The target was an AsnC family transcriptional regulator from Haematobacter: MRCIFVQLRCTPGKTYAVADAIYDREVVSELYSTSGEWDLLAKIYIPEEEDTGRWLADNLFDIADIQRSLTTMTFKAF

The starting binder was an antibody Fv: VH: EVKLVESGGGLVQPGGSRKLSCAASGFTFSSYDMAWVRQAPGKGPEWVAFIRGSSGKTYYADTVTGRFTISRENAKNTLYLEMSSLRSEDTAMYYCARQDRVDAFIIGYKYWGQGTSVTVSS VL: DVVMTQTPLSLPVSLGDQASISCRSSQSVDPNNIFSSLHWYLQKPGQSPKLLIYKISNRASGVPDRFSGSGSGTDFTLKISRVEAEDLGVYFCSQSYYHLTTFGGGTKLEIK

Structure prediction before any mutation:
């Protein structure tokens, strides 16, 4: 499993609806509400053989009211 | 006033079936996730089944998977639990519970019914 | 599988005493994770459970300020600063992750 973090910017007033849709996908390990320019931070585990971009497009990014995203790949945890 | 009222319990023989109902009032039923939680005498509660308000997706504890079915009729404000292949270890008080959230955060089962008793005995 | 372990199983007190109940979870809880939470319930004799504390330390509506929750990681505590007669009953800690909810076995708060 590959660990990634995805920050999401949601349509104003729609962050709860996005979080609810993420719930039903059952693909996000941890989800945090954040302040600043991003609304949500998702911690996701992806199978090693999957393409990260395609996996995200298929499993997360088709949810309504996601306006922007930033994916952070991780290296070795300290 | 939020109110949940369970019914349909009683005595049943092993291998038998039973359908529980929970009548909900005082809130927009379709907007809330709902659960069945059971409690055997002298024991802690045990989550049994869960149904989403938004999607209608259903989830089951391993102890009941394949034997129990949770469903809801939003037009009637009613939650159901169909139980089959009942065993003595299914003997418990069965509660209908509403899962609440604040700003998407899960805050637990804020409202519970009074419960309906199911006894599985020969 | 999540396991919730409460101690003590029985807690005899005099009215006016401070009471402290411990809960240990086999799975860590972060209260900032939207999909995860730790709760406390009180079940009075002959009643269904009532939510007392959610997200480790937040009192549910109508819960007196003599109840407080604390803890982090896998170790959590419920405190009652001055026990009153209406506080007697069985206390349960509970952990939720998505739809999965696990309860502890309970702590009975009773008069000496």
């Amino acid at each position: 499993m590959r660990c990634i973090f995805v920050q999401l910017r949601c349509t104003p007033g729609k962050t709860y609806a996005v979080a609810d849709a993420i719930y039903d996908r059952e693909v996000v390990s941890e989800l945090y509400s954040t302040s600043g320019e991003w609304d949500l931070l998702a911690k996701i585990y992806i199978p090693e053989e999957e393409d990260t971009g395609r996996w995200l497009a298929d499993n997360l990014f088709d949810i309504a009211d996601i306006q922007r995203s930033l994916t952070t790949m991780t290296f070795k945890a300290f | 006033e939020v109110k949940l009222v369970e019914s349909g319990g009683g005595l049943v023989q092993p291998g038998g079936s039973r359908k529980l109902s929970c009548a909900a009032s005082g809130f927009t039923f379709s907007s809330y996730d709902m659960a069945w939680v059971r409690q055997a005498p002298g024991k802690g509660p045990e989550w049994v089944a869960f149904i989403r308000g938004s999607s209608g997706k259903t989830y089951y504890a391993d102890t009941v998977t394949g034997r129990f079915t949770i469903s809801r009729e939003n037009a009637k404000n009613t939650l159901y639990l169909e139980m089959s292949s009942l065993r003595s270890e299914d003997t418990a008080m069965y509660y209908c519970a509403r899962q609440d959230r604040v700003d998407a955060f899960i805050i637990g089962y804020k409202y519970w019914g009074q419960g309906t008793s199911v006894t599985v005995s020969s | 599988d999540v396991v919730m372990t409460q101690t003590p199983l029985s807690l005899p007190v005099s009215l006016g005493d401070q009471a402290s109940i411990s809960c240990r979870s086999s799975q860590s809880v972060d209260p900032n994770n939207i999909f995860s939470s730790l709760h406390w319930y009180l079940q009075k004799p002959g009643q269904s459970p009532k939510l007392l504390i959610y997200k480790i330390s937040n009192r549910a509506s109508g819960v007196p300020d003599r109840f407080s929750g604390s803890g982090s990681g896998t170790d959590f505590t419920l405190k009652i600063s001055r026990v009153e007669a209406e506080d007697l009953g069985v206390y349960f800690c509970s952990q939720s992750y998505y739809h999965l909810t696990t309860f502890g076995g309970g702590t009975k708060l009773e008069i000496k």

The site comprised a helix running from Tyr16 to Asp24, a loop carrying Glu26 and Val28, and a strand from Ser29 to Ser33. Broadly, the heavy chain faced the helix and Glu26, while the light chain lay along the strand and reached across to Tyr23. Antibody residues are always labelled heavy or light here, and unlabelled ones belong to the target; numbering is sequential along each chain. All structures and outcomes were predicted computationally, and none was checked by experiment. Each mutant was built from, and compared with, the best design up to that point, called the reference.

The first mutant combined heavy D103Y and light Y98L. Heavy Asp103, in CDR-H3, had only grazed Tyr16, while light Tyr98, in CDR-L3, had rested on Tyr23 and hydrogen-bonded to the Val28 backbone. The pair came out ahead in the prediction and became the reference. Heavy Tyr103 lay along Tyr16, Ala17 and Asp20, and heavy Phe105 also met Tyr16. Light Leu98 gave up the hydrogen bond but stayed against Tyr23. Broader coverage of the helix was a plausible source of the gain, although neither replacement was tested alone.

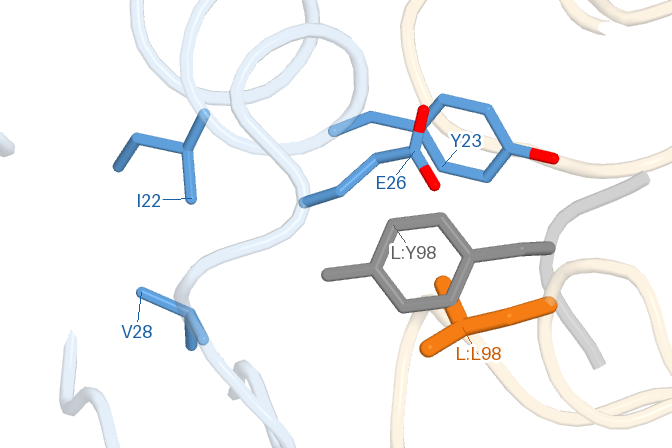
Light Y98L is shown with Ile22, Tyr23, Glu26 and Val28, the old side chain in gray, the new one in orange and the target residues in blue. These views use one predicted model apiece and draw its polar contacts as dashes; some don't hold up in repeat predictions, and the text doesn't count them.

Next came heavy Y103L with light I34R. Heavy Tyr103 had covered Tyr16, Ala17 and Asp20; light Ile34, in CDR-L1, had leaned on Leu31 and paired with it backbone to backbone. This mutant scored below the reference. Heavy Leu103 reached only Tyr16, and heavy Phe105 lost its contact there. Light Arg34 preserved the pairing, touched Tyr16 and hydrogen-bonded to Ser33. Those additions may not have repaid the reduced helix coverage or the cost of placing a charge beside Leu31.

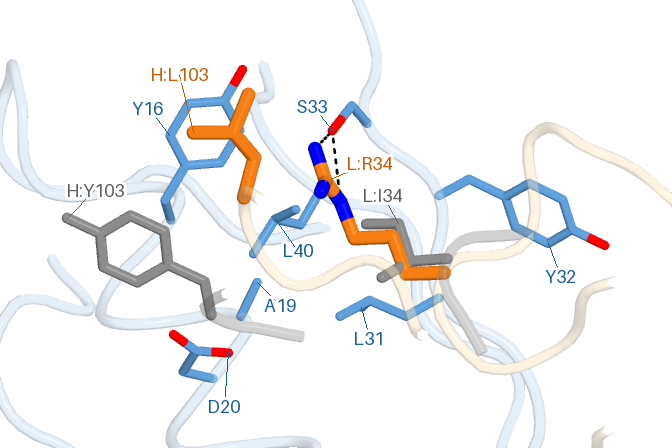
Light I34R and heavy Y103L appear with target residues including Tyr16, Asp20, Leu31 and Ser33.

Light F35R replaced a CDR-L1 ring that had nestled among Tyr23, Val28, Ser29, Glu30 and Leu31. Predicted binding was much weaker. The arginine hydrogen-bonded to the backbones of Ile22 and Val28 but packed against only Val28 and Leu31, and heavy Tyr59 and heavy Tyr103 lost contacts too. This largely nonpolar patch between helix and strand probably suited a flat hydrophobic ring far better than a charged group that had to shed water.

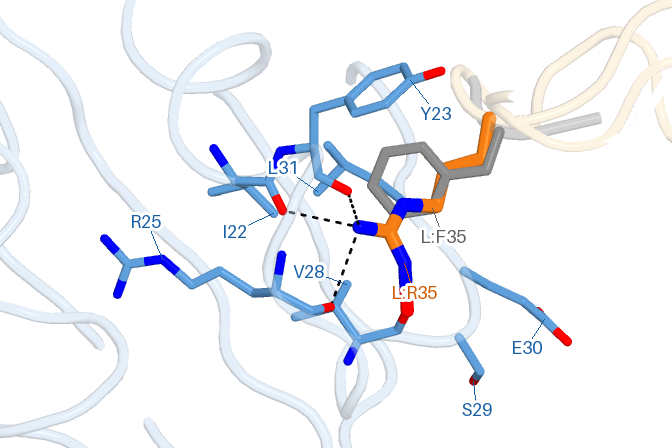
Light F35R is drawn among Ile22, Tyr23, Val28, Leu31 and neighboring target residues.

Light N33D altered an asparagine in the same loop that had lain against Glu30 and Tyr32 and hydrogen-bonded to the Leu31 backbone. The replacement was predicted to be severely damaging. The aspartate kept those contacts, but brought a negative charge close to Glu30. Since the shape hardly changed, repulsion was the likeliest explanation.

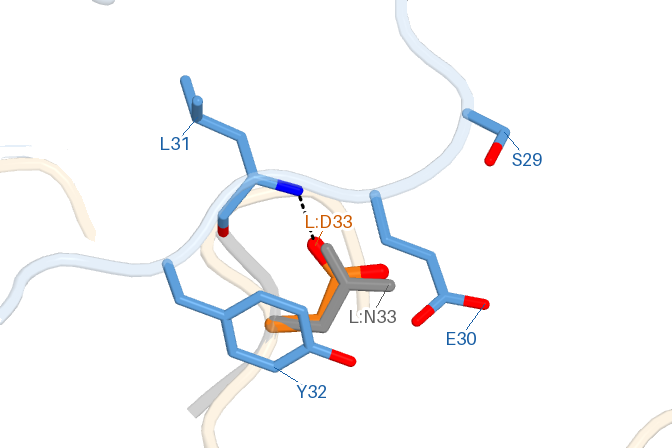
Light N33D is seen beside Ser29, Glu30, Leu31 and Tyr32.

Heavy Y59K was paired with light L98A. Heavy Tyr59, in CDR-H2, had hydrogen-bonded to Glu26, and light Leu98 had sat against Tyr23. The mutant came out far behind in the prediction. The lysine formed a salt bridge with Glu26, and the alanine still touched Tyr23. A methyl group buries less surface than leucine, and a flexible lysine may be a poor substitute for a rigid ring, so either change could have contributed.

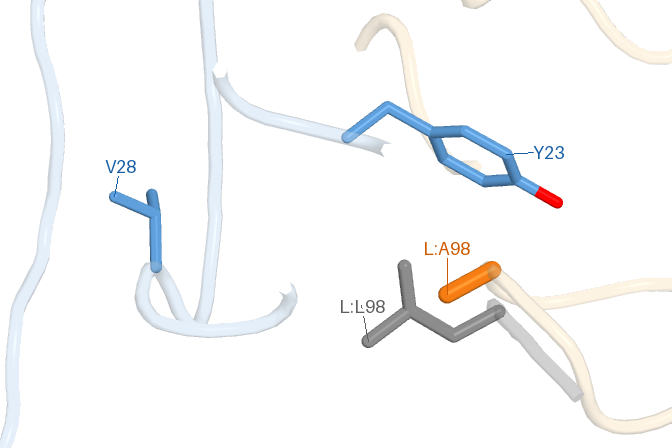
Light L98A is shown with Tyr23 and Val28.

Light D30F and light F35Y both lay in CDR-L1. Light Asp30 had been at the fringe of Tyr32, whereas light Phe35 had contacted Tyr23 and the stretch from Val28 to Leu31. The combination was greatly inferior by the score. Light Phe30 remained peripheral. Light Tyr35 hydrogen-bonded to the Tyr23 backbone and retained packing only with Tyr23 and Leu31. Accommodating the hydroxyl may have unseated the ring, though a cost from the other replacement could not be excluded.

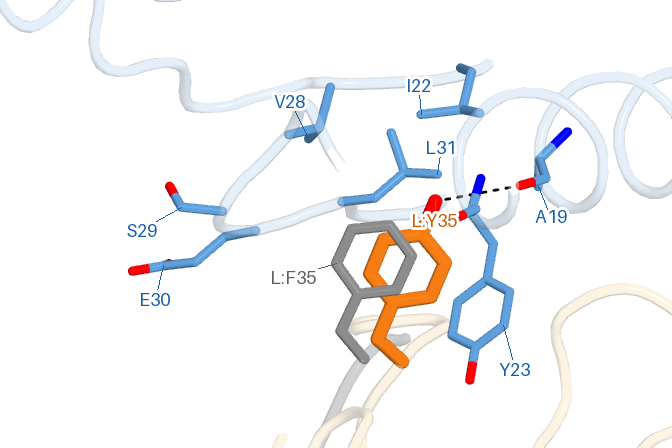
Light F35Y appears with target residues including Ile22, Tyr23, Val28 and Leu31.

Another mutant carried heavy S54Y and light N33Y. Heavy Ser54, in CDR-H2, had scarcely reached Asp24, while light Asn33 had engaged Glu30, Tyr32 and the Leu31 backbone. It scored far below the reference. The complex could not be modelled with confidence, leaving no new contacts to interpret. A bulky ring might not have fitted where the asparagine met the strand, but that remained a guess.

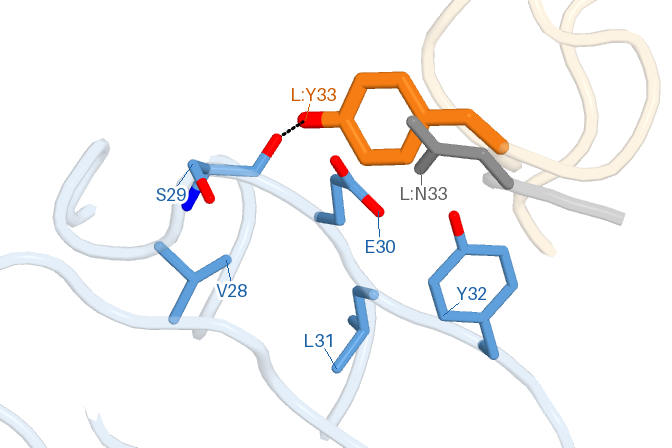
Light N33Y is drawn with the target segment from Val28 to Tyr32.

Heavy S54K changed that same serine at the edge of Asp24, this time alone. Predicted binding was stronger, and the mutant became the reference. The lysine settled against Asp24, light Ile34 gained contact with Tyr32, and light Phe35 with Ile22. Meanwhile, heavy Arg52 lost its salt bridge to Asp24, and heavy Asp33 came near that acid. The lysine made no salt bridge itself, so its benefit may have come from added packing and a generally favorable charge beside an acidic helix.

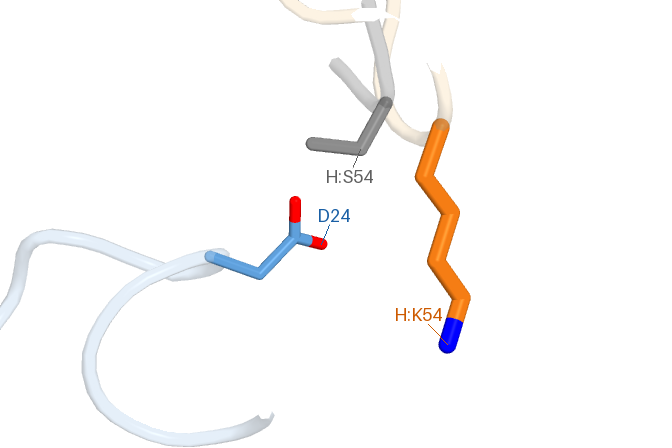
Heavy S54K is shown next to Asp24.

Heavy F50Y was then combined with light L98I. Heavy Phe50, in CDR-H2, had just brushed Tyr23, and light Leu98 had contacted both Tyr23 and Glu26 in the new reference. The pair was predicted to be highly damaging. Heavy Tyr50 stayed marginal, and light Ile98 touched only Tyr23. Hydrogen bonds from heavy Gln99 to Tyr23 and from light His99 to Glu26 disappeared, although heavy Arg52 and heavy Lys54 gained salt bridges to Asp24. The added hydroxyl or the altered branching may have disturbed a close fit around Tyr23.

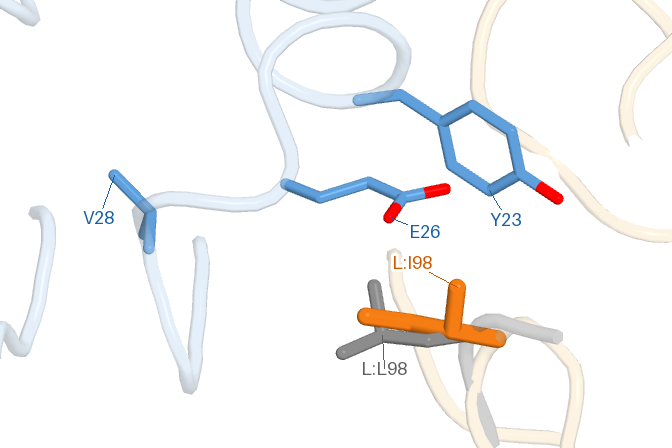
Light L98I appears alongside Tyr23, Glu26 and Val28.

Heavy R101F removed a CDR-H3 arginine that had formed a salt bridge with Asp20 and lain against Tyr23. Predicted binding became far weaker. The phenylalanine found no lasting contact with the target. Heavy Arg52 switched from Glu26 to Asp20 and Asp24, but apparently could not make up for the charge pairing and packing that had been lost.

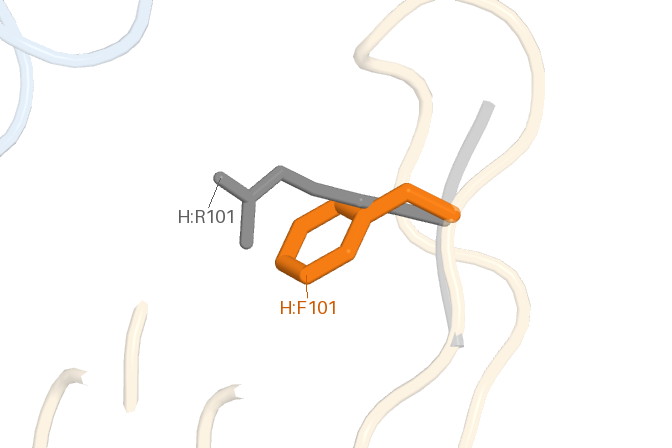
Heavy R101F is shown with the previous binder superimposed on the new pose, no target residue being near enough to draw.

Heavy D33N came together with light Y97L. Heavy Asp33, in CDR-H1, had sat near the like charge of Asp24; light Tyr97, in CDR-L3, had rested on Ser29 and hydrogen-bonded to its backbone. The mutant scored about level with the reference, which was retained. Heavy Asn33 only skimmed Tyr23, and light Leu97 hardly met Ser29. Either relief of repulsion offset the lost contacts, or neither mattered much.

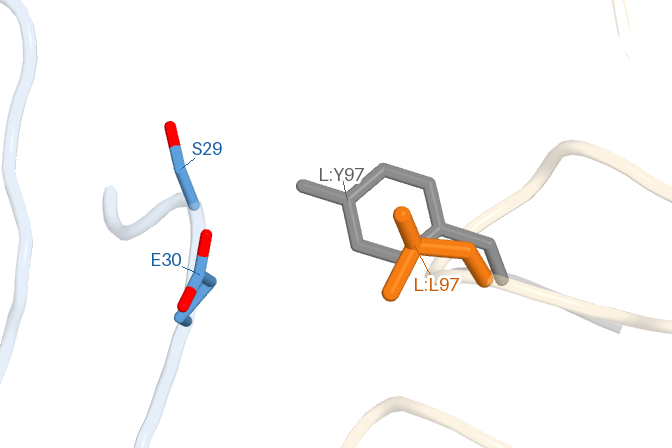
Light Y97L is drawn beside Ser29 and Glu30.

Light Y97S, made alone, replaced the same tyrosine on Ser29 with a much smaller residue. It was predicted to be tolerated, with no clear gain, and was not carried forward. The serine had no persistent target contact, suggesting that the tyrosine's packing and hydrogen bond had been worth little overall.

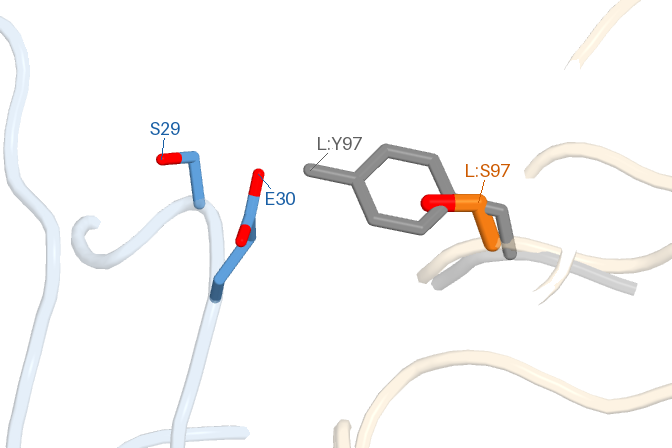
Light Y97S is seen with Ser29 and Glu30.

Heavy Y59K returned in the company of light Y97D. Heavy Tyr59 had packed against Glu26 and hydrogen-bonded to it, and light Tyr97 had engaged Ser29. This mutant was inferior by the score. The lysine again formed a salt bridge with Glu26, while the aspartate held no stable contact. Because light Tyr97 had seemed dispensable, suspicion fell on the loss of the heavy-chain ring, though an extra negative charge near an acidic surface could also have hurt.

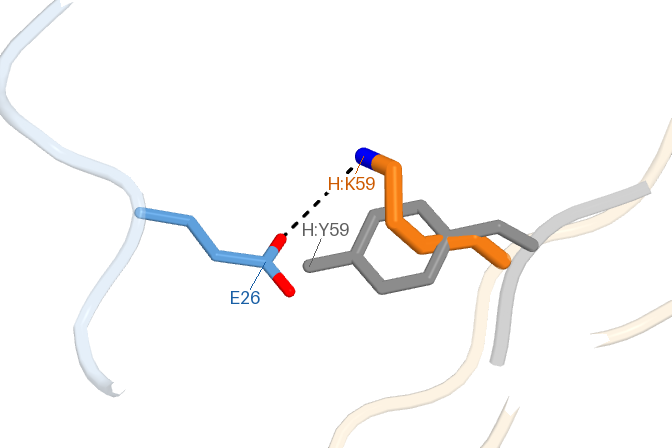
Heavy Y59K is shown with Glu26.

Light L98W and light H99R changed adjacent CDR-L3 residues. The leucine had touched Tyr23 and Glu26, and the histidine had both packed against Glu26 and hydrogen-bonded to it. The mutant fell far behind in the prediction. Light Trp98 extended its contacts to Val28, but light Arg99 failed to engage the target, despite a charge complementary to Glu26. Light Phe35 also lost touch with Ile22. Crowding by the indole, loss of the histidine's interactions, or both may have been responsible.

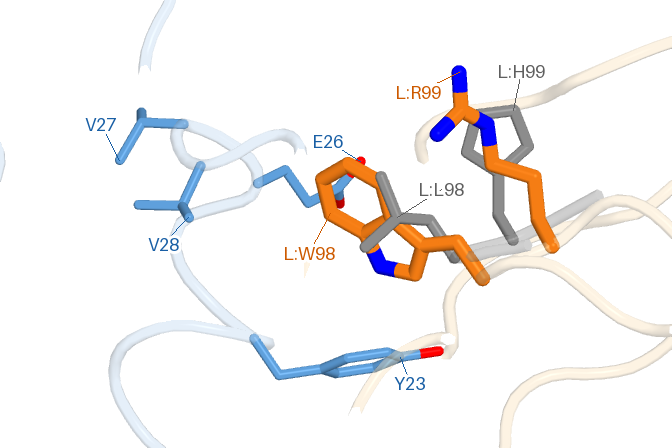
Light L98W and light H99R appear with Tyr23, Glu26, Val27 and Val28.

Heavy R52G stripped away a CDR-H2 side chain that had leaned on Tyr23 and formed a salt bridge with Glu26. Predicted binding was essentially unchanged, and the reference stood. The glycine made no sustained contact, but heavy Lys54 now paired with Asp20, heavy Ser55 met Asp24, and heavy Lys57 hydrogen-bonded to the Arg25 backbone. The rest of the loop seemed able to compensate.

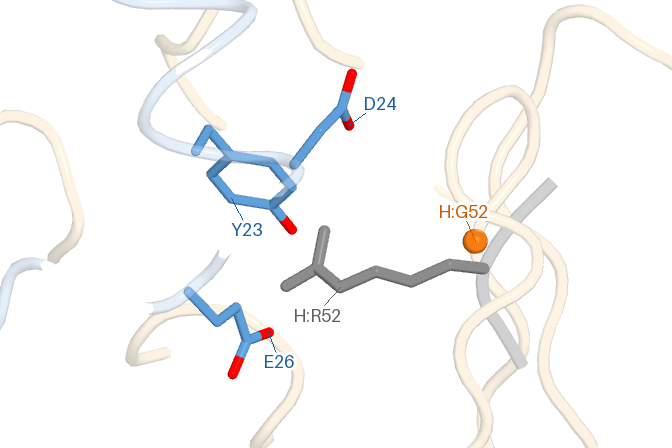
Heavy R52G is drawn near Tyr23, Asp24 and Glu26.

Heavy Y103M was tried with light L98Q. Heavy Tyr103 had spanned Tyr16, Ala17 and Asp20, and light Leu98 had lain against Tyr23 and Glu26. The result scored far below the reference. The methionine kept Tyr16 and Asp20 but missed Ala17; the glutamine retained the leucine's partners and added a hydrogen bond to the Val28 backbone. Losing a rigid aromatic surface and partly burying a polar amide were both plausible costs that this pair could not separate.

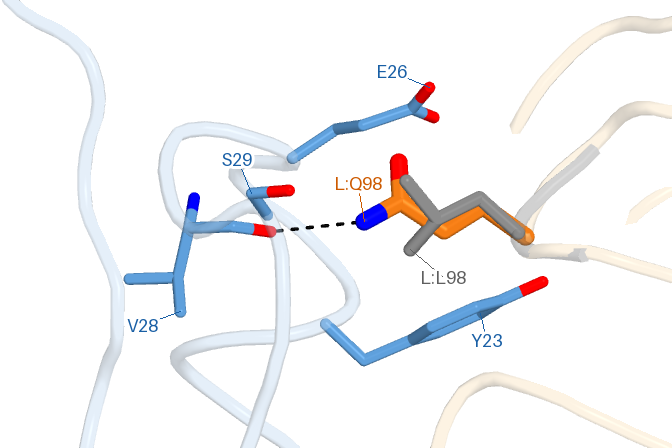
Light L98Q is shown with Tyr23, Glu26, Val28 and Ser29.

The best design overall carried heavy S54K, heavy D103Y and light Y98L. It scored far above the starting antibody, and its interface was predicted with confidence.

Its sequence was: VH: EVKLVESGGGLVQPGGSRKLSCAASGFTFSSYDMAWVRQAPGKGPEWVAFIRGKSGKTYYADTVTGRFTISRENAKNTLYLEMSSLRSEDTAMYYCARQDRVYAFIIGYKYWGQGTSVTVSS VL: DVVMTQTPLSLPVSLGDQASISCRSSQSVDPNNIFSSLHWYLQKPGQSPKLLIYKISNRASGVPDRFSGSGSGTDFTLKISRVEAEDLGVYFCSQSYLHLTTFGGGTKLEIK

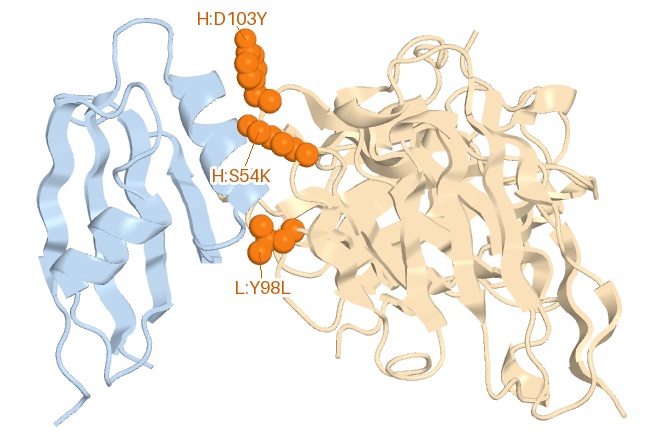
The whole final complex is shown with the target in pale blue, the binder in pale orange and the side chains that differ from the start as orange spheres.

Along the target's strand, the predictions favored a CDR-L1 that hydrogen-bonded to the Leu31 backbone through light Asn33 and light Ile34 and seated light Phe35 between strand and helix. On the helix, they favored heavy Arg101 paired with Asp20 and heavy Lys54 beside Asp24. Single replacements gave the firmest support for the neutral amide at light 33, the nonpolar ring at light 35 and the positive side chains at heavy 54 and heavy 101. Evidence from paired replacements also pointed to an aromatic ring at heavy 103 over Tyr16 and Ala17, leucine at light 98 against Tyr23, and heavy Tyr59 and light His99 around Glu26. Heavy Arg52 and light Tyr97 could each be spared.

The changes to avoid, by these predictions, were an acid next to Glu30, a charge or perhaps even a hydroxyl at light 35, and loss of the CDR-H3 arginine at heavy 101. Every pair that replaced light Leu98 also fared much worse. An added hydrogen bond or salt bridge was generally a poor trade when close packing was given up with it.